Side-chain edits in a minibinder against a GyrI-like protein

Let us begin with a proline, a residue we seldom meet within a helix. This one presents its small nonpolar ring on a helical face of our target, a GyrI-like domain-containing protein from Bacillales. Across that face lies the β-sheet of a 93-residue minibinder. Every structure and outcome we discuss is computed, so take each as a plausible prediction that no measurement has confirmed.

Here is the target: MNYKIEEKQAFEMFGVSTLVNADDENPFIEIPAFWTRCISDGTVNRIRTVAGLGDTSQIHGVLYNKKQENLSYMIGYFLPQSGLPDGFEKLQIPPQTYAIFSTGLYADGQSNIQDFWKRIWGEWFPSSNYESANGPELEMTYDRGNNMYEMEIWIPVVKKFGS

And here is the starting binder: MKILEEKEFTHDDGSAIFVYILSERNNDGIEYIAVIILAIKDGEVIEYYSAGLKKDEDGKVVLEWTGQSLSEDFPNYDEIMDVLNDRIEKLNQ

Predicted starting complex, target first:
Amino acid sequence: MNYKIEEKQAFEMFGVSTLVNADDENPFIEIPAFWTRCISDGTVNRIRTVAGLGDTSQIHGVLYNKKQENLSYMIGYFLPQSGLPDGFEKLQIPPQTYAIFSTGLYADGQSNIQDFWKRIWGEWFPSSNYESANGPELEMTYDRGNNMYEMEIWIPVVKKFGS
Amino acid sequence: MKILEEKEFTHDDGSAIFVYILSERNNDGIEYIAVIILAIKDGEVIEYYSAGLKKDEDGKVVLEWTGQSLSEDFPNYDEIMDVLNDRIEKLNQ
């Protein structure tokens, strides 16, 4: 599995959030349902507009406030320099060291992000020198041209052995 | 968010199809109904599909895929569409 380790400064995002049941497979059902609602009710397009993006531009997801029974999930984008747009929530992302995992390039409609998450937790973390830090996690989606896309999953990490 | 319905189609080779129908209300209290379909093989999710149930210009509730649509060759296609069409019929009454 291809990954990189990067230190990132703090940044801010804006968007809309929902509370997701964190038990078992529930996030893999509820997060796509939240995306479906936000696409259907025009929220995704409104986020694109206030962020100065085109009609098909990709926007991002953030998992935060992770607890035993639930987590918060935001659909959003980087906060504009003009400040928080009306009707949206703001989220502070702290400075964190991330493990960043890439899907590689894929064609529209051919991503399996659920399996990718399971491989990160079930295969990569157990064999690595890292453990998850308690902080926001990001699902970044990029348009790479020629109807090809790439997702990155950003997970805050600390080394298991101190330095 | 509330699960309205879940169906499972399991196969002897360890593959399965799960269909979830969920409801969520937006900030204005308007209910939206989502359909999530998972294809699982050997304990792994290999595909997923999502759709919304939404009224068309004639006021009829129709299924609207939010990405790739389910193909007629998909496992259990007829059974899945029966589940979805039964829900759509109830919503159009």

At the outset, the binder's second strand lies against target I29 and R37, and its third covers the stretch from target P32 to D41. The fourth strand touches target P32 and makes backbone hydrogen bonds to target N112, while the fifth meets target T36. Each step edits the running best, initially this design, and is judged against it.

1. E24P seems to diminish predicted affinity. Binder E24, on the second strand, forms a salt bridge with target R37 and a hydrogen bond to target T18. With proline there, the binder cannot be placed reliably. Proline has no charge and lacks the backbone NH that strands use to pair, so either the interface or the sheet may suffer. We keep the starting design.

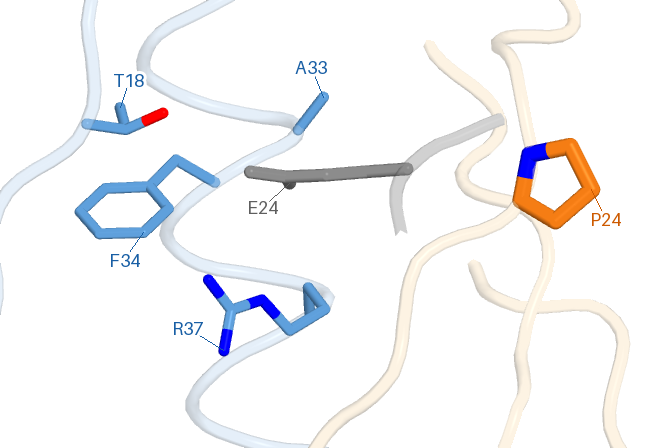
E24P is laid onto the earlier design's pose near target T18 and R37, with the old side chain gray, the new one orange and target residues blue. Dashes in these pictures mark polar contacts in a single prediction; some don't hold up in repeat predictions, and the text doesn't count them.

2. Carrying N26Y and A51S, the binder is predicted to be impaired in binding relative to the running best. Binder N26, on the second strand, rests against target R37, and binder A51, on the fourth, grazes target T36. The variant has no dependable pose to inspect. A bulky ring beside the arginine or a new hydroxyl beside the threonine could be responsible, and we keep neither.

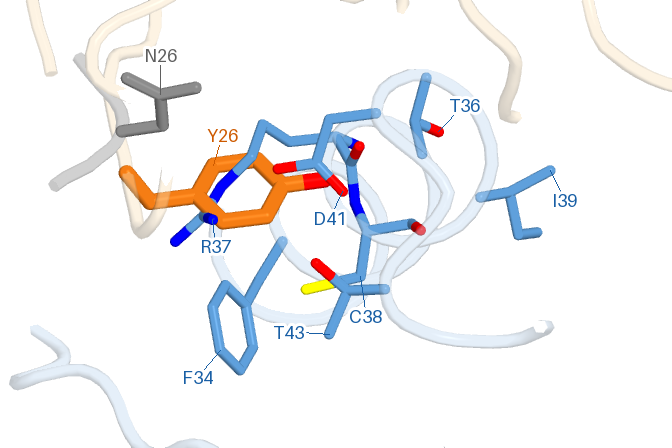
N26Y is laid onto the earlier design's pose, with target T36, R37 and D41 among its neighbours.

3. Introducing E47A into the binder keeps its computed affinity about where it was. This fourth-strand glutamate only brushes target N112, and the alanine makes no lasting contact, so there is probably little to lose. Elsewhere, binder G43 gains a backbone hydrogen bond to target K118, without evident benefit. The running best retains E47.

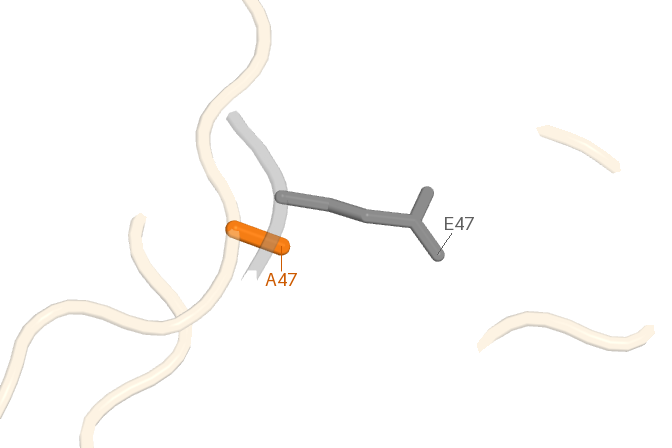
E47A is shown with no target residue close enough to be drawn.

4. The variant with I36M and E44D shows reduced binding in the prediction. Binder I36, on the third strand, sits against target P32 and A33, while binder E44, on the fourth, lies near the like charge of target D115. Methionine trades a compact, branched shape for a flexible one, and aspartate retains the negative charge. The variant's placement is uncertain and the two effects cannot be separated, so we learn little about either and drop both.

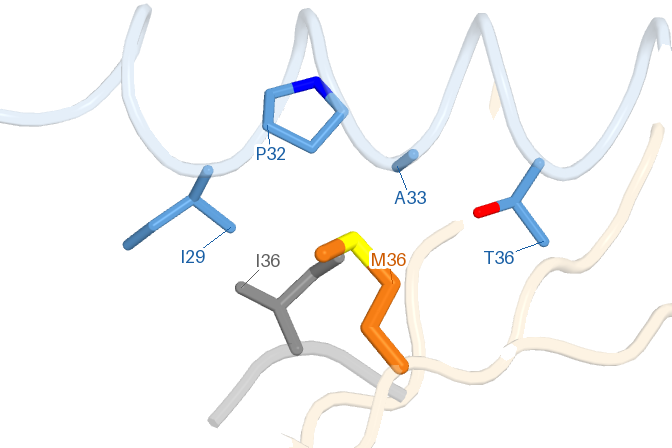
I36M is shown with target I29, P32, A33 and T36.

5. A51T seems to weaken modelled binding. The binder's alanine is only just in reach of target T36, and the threonine variant settles into no clear pose. Both serine and threonine here have now appeared in poorer designs, which may mean that extra bulk or a hydroxyl fits badly, although only threonine is tested alone. Alanine stays.

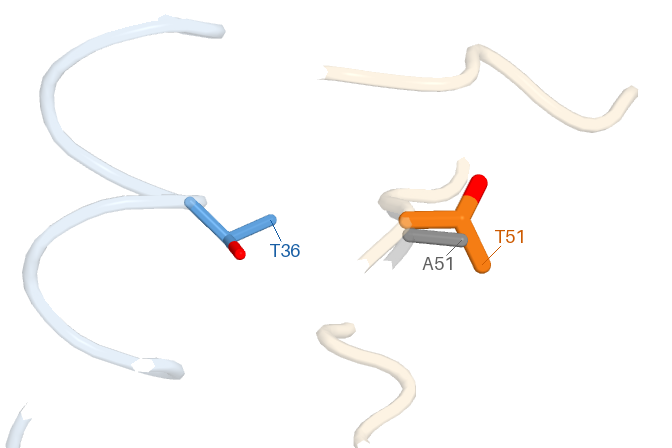
A51T is shown beside target T36.

6. With I36T and L38A, the binder is expected to bind less well than the running best. Both positions are on the third strand, where I36 covers target P32 and A33, and L38 lightly touches target I29 and Q114. The edits remove nonpolar surface, which plausibly loosens the fit against the helix, but we have no trustworthy pose to confirm it. Neither goes forward.

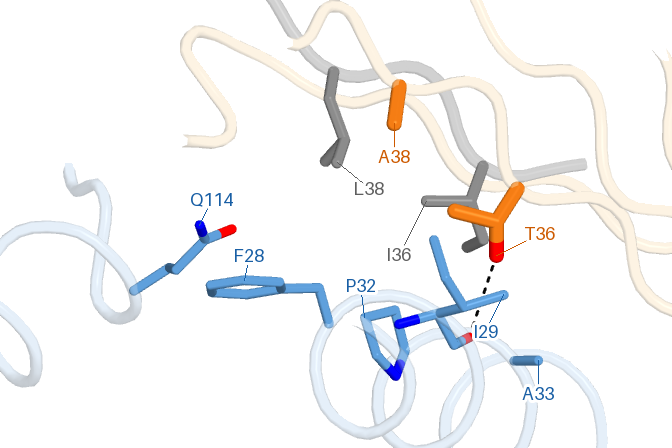
I36T and L38A are shown with target F28, I29, P32, A33 and Q114.

7. Introducing Y48I into the binder greatly raises its predicted affinity. The fourth-strand tyrosine leans on target P32; the isoleucine keeps that contact and also reaches target F28 and Q114. Notice what happens around it. Binder L38 now nestles against target F28 and I29, and binder E44 exchanges its closeness to target D115 for a salt bridge with target K118, although binder N26 loses touch with target R37. The smaller, branched side chain may let this part of the sheet seat more snugly. This becomes the running best.

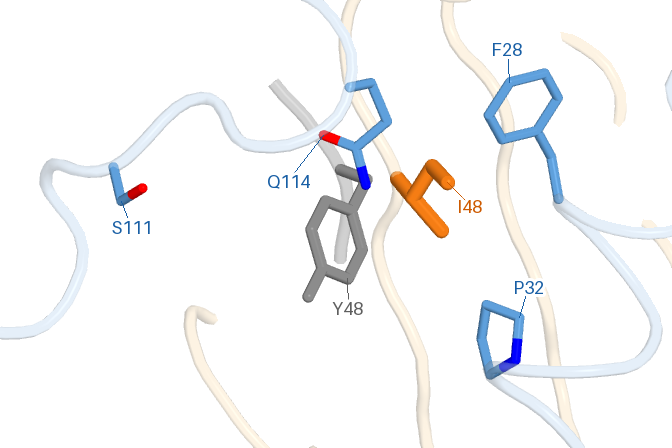
Y48I is shown with target F28, P32, S111 and Q114.

8. The variant with G43Y and S50N shows sharply reduced modelled binding. Binder G43, in a loop, skims target E25, and the tyrosine finds no stable partner. On the fourth strand, S50 scarcely meets target P32 and T36, whereas asparagine presses on that proline and forms hydrogen bonds to its backbone and to the threonine. Meanwhile, binder T66 loses its packing against target T36. So added hydrogen bonds guarantee nothing: burying an amide, or giving up a flexible glycine, may cost more than they return. We discard both edits.

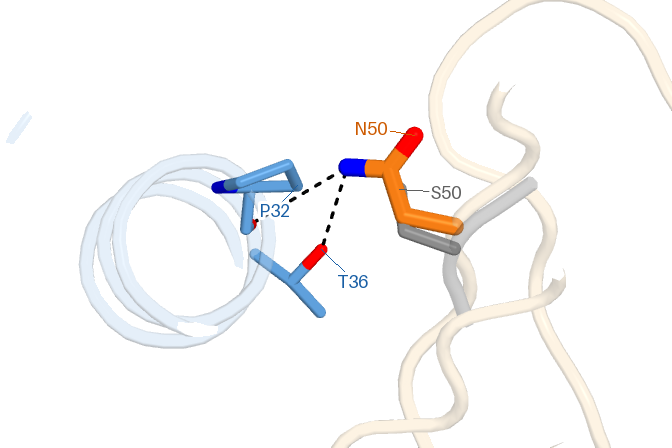
S50N is shown with target P32 and T36.

9. Together, Y20I and Y32F seem to diminish predicted affinity severely. Binder position 20, on the second strand, touches target I29 before and after. At position 32, on the third strand, phenylalanine keeps the tyrosine's contacts with target S40 and D41 but lets go of R37. The salt bridge from binder E44 to target K118 also disappears. These losses could explain the drop, though we cannot assign it to one edit. Both tyrosines stay.

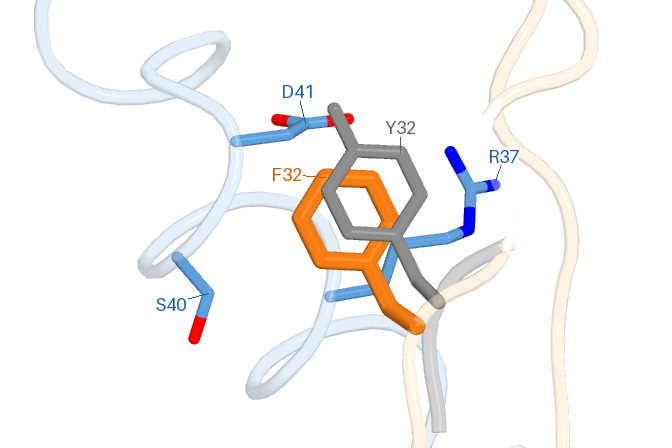
Y32F is shown with target R37, S40 and D41.

10. Carrying A34I and T66I, the binder is improved in computed binding over the running best. On the third strand, A34 touches target A33 and T36, and isoleucine extends that reach to R37. On the fifth, I66 gives up the threonine's hydrogen bond to target T36 but still lies against target T36 and I39. Binder N26 also regains its contact with target R37. Fuller nonpolar coverage of the helix is a reasonable explanation, with the credit belonging to the pair. Both join Y48I in the running best.

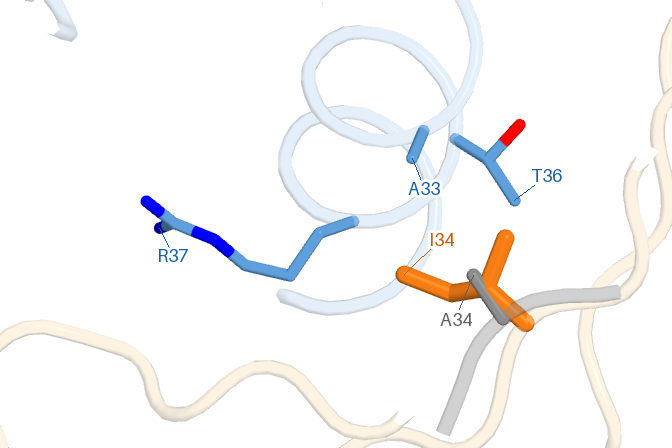
A34I is shown with target A33, T36 and R37.

11. Introducing E24R and I46T lowers the binder's expected affinity considerably. Binder E24 lies along target R37 and pairs with its charge, while binder I46, on the fourth strand, makes a backbone hydrogen bond to target N112. No convincing pose emerges for the variant. Repulsion between arginines is a natural suspect, and losing the salt bridge would also fit the proline result, but I46T may contribute. We keep neither.

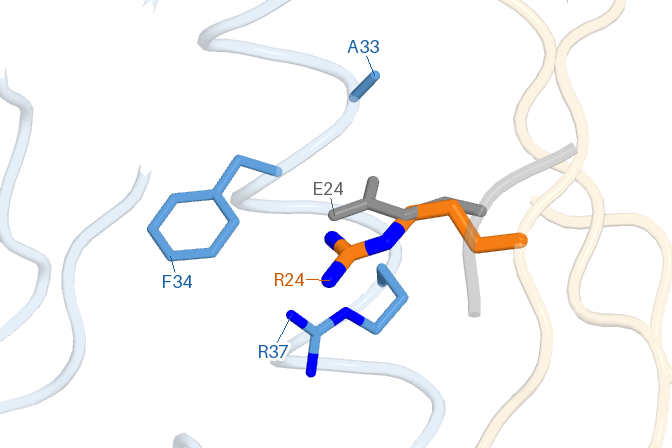
E24R is laid onto the earlier design's pose beside target A33, F34 and R37.

12. The Y20F variant shows essentially unchanged predicted binding. Either ring rests on target I29, which suggests that the hydroxyl of binder Y20 adds little. The running best keeps its tyrosine.

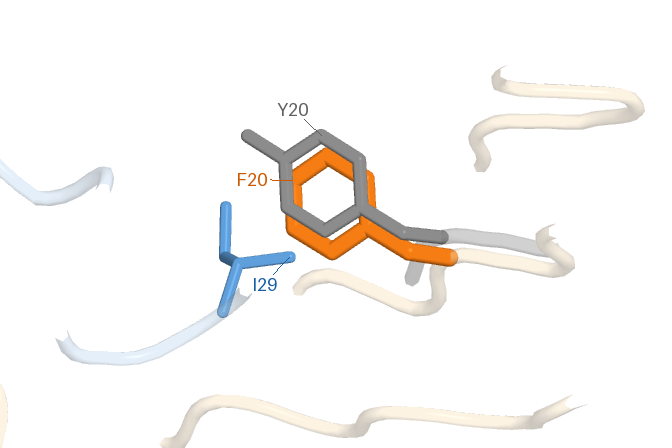
Y20F is shown beside target I29.

13. I36F seems to cut modelled affinity steeply. Binder I36 faces target P32 and A33, and with phenylalanine the binder has no well-defined place on the target. Those short target side chains can hardly move aside, so a large, rigid ring probably holds the sheet away from the helix. Isoleucine stays.

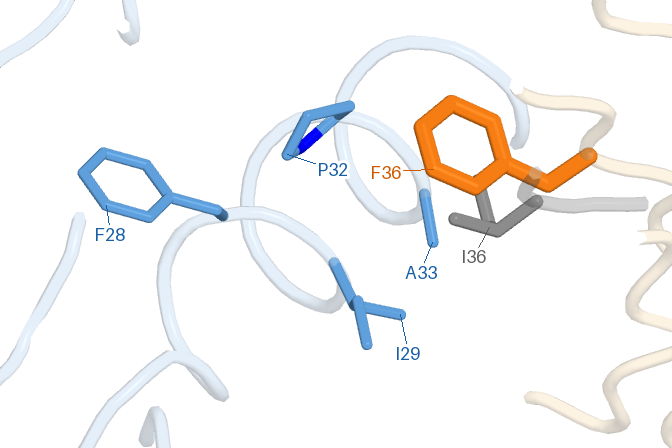
I36F is shown with target F28, I29, P32 and A33.

14. Carrying M1E, the binder is predicted to be strongly impaired in binding. Its first residue, in a loop, lies against target E30. Glutamate would replace a nonpolar contact with neighbouring negative charges, a plausible cause that the variant's uncertain pose leaves unconfirmed. We retain methionine.

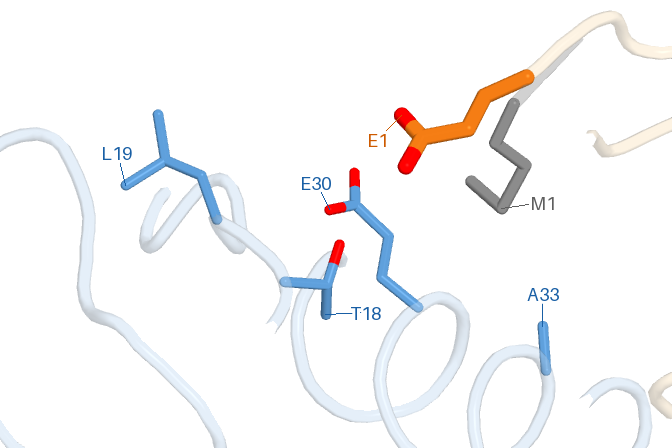
M1E is laid onto the earlier design's pose near target T18, L19, E30 and A33.

15. Introducing L22F and I36L greatly lowers computed affinity. On the second strand, binder L22 touches target I29, and phenylalanine adds target A33. Leucine at binder position 36 still meets target P32 and A33, and binder S50 now rests on target T36. But look farther out: binder L38 loses target F28 and I29, and binder Y32 loses target S40. Changed shapes at the centre may disturb the fit on both sides. Neither edit is kept.

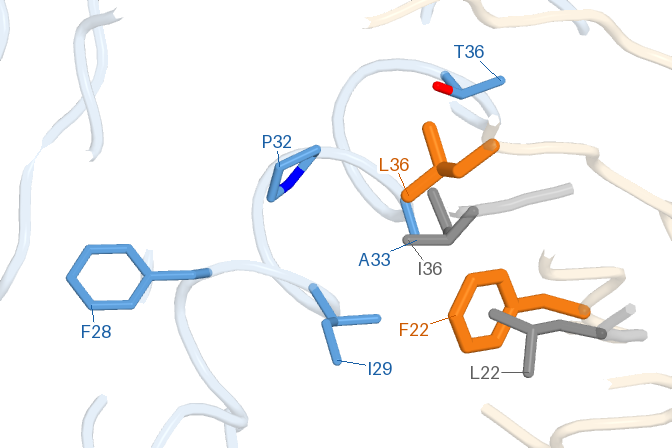
I36L and L22F are shown with target F28, I29, P32, A33 and T36.

16. The I48V variant shows about the same predicted binding. Valine preserves the isoleucine's contacts with target F28, P32 and Q114, and binder S50 gains a hydrogen bond to target T36. Either compact, β-branched side chain appears to suit this spot. The running best keeps I48.

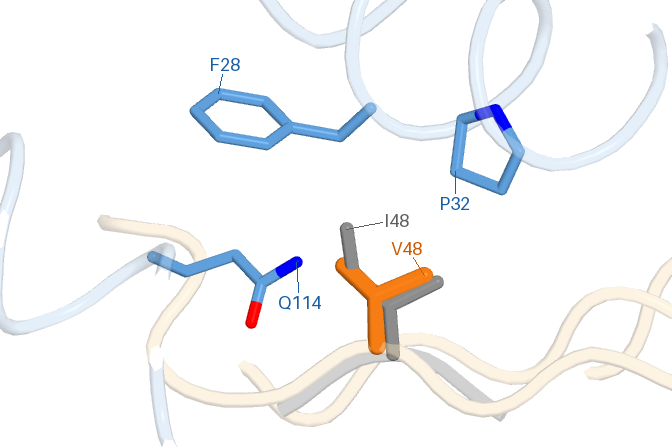
I48V is shown with target F28, P32 and Q114.

The best design overall is therefore the one from step 10, carrying A34I, Y48I and T66I. Its interface is modelled with confidence, and it is predicted to bind far better than the start.

Here is its sequence: MKILEEKEFTHDDGSAIFVYILSERNNDGIEYIIVIILAIKDGEVIEIYSAGLKKDEDGKVVLEWIGQSLSEDFPNYDEIMDVLNDRIEKLNQ

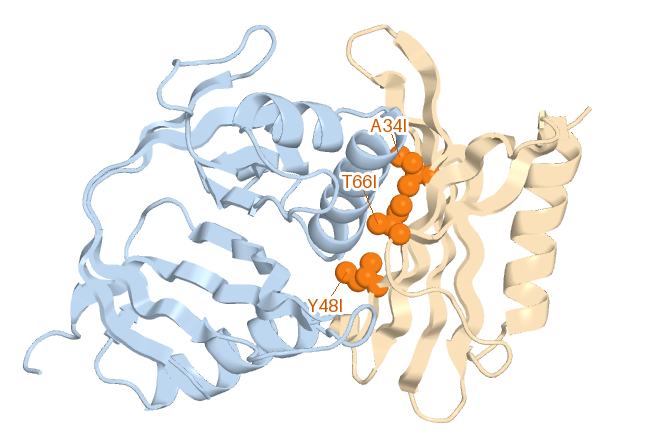
The whole final complex is shown with the target pale blue, the binder pale orange and the side chains that differ from the start as orange spheres.

So what does this target want? The predictions favor compact, branched, nonpolar side chains around its P32: isoleucine at binder position 36, and isoleucine or valine rather than tyrosine at 48. They also favor isoleucines at binder positions 34 and 66, tested only together, around target T36. Binder L22, L38 and an aromatic ring at 20, with or without its hydroxyl, cover target I29.

Around that centre, the favored design sets binder E24, N26 and Y32 against target R37, binder M1 against target E30, and binder E44 against target K118, with a backbone hydrogen bond from binder I46 to target N112.

On the binder, the predictions argue against phenylalanine at 36, proline at 24, glutamate at 1 and threonine at 51. More tentatively, since the evidence comes from paired edits, they disfavor a positive charge at 24, the other replacements tried at 36, and changes that add local contacts at the expense of packing elsewhere along the helix.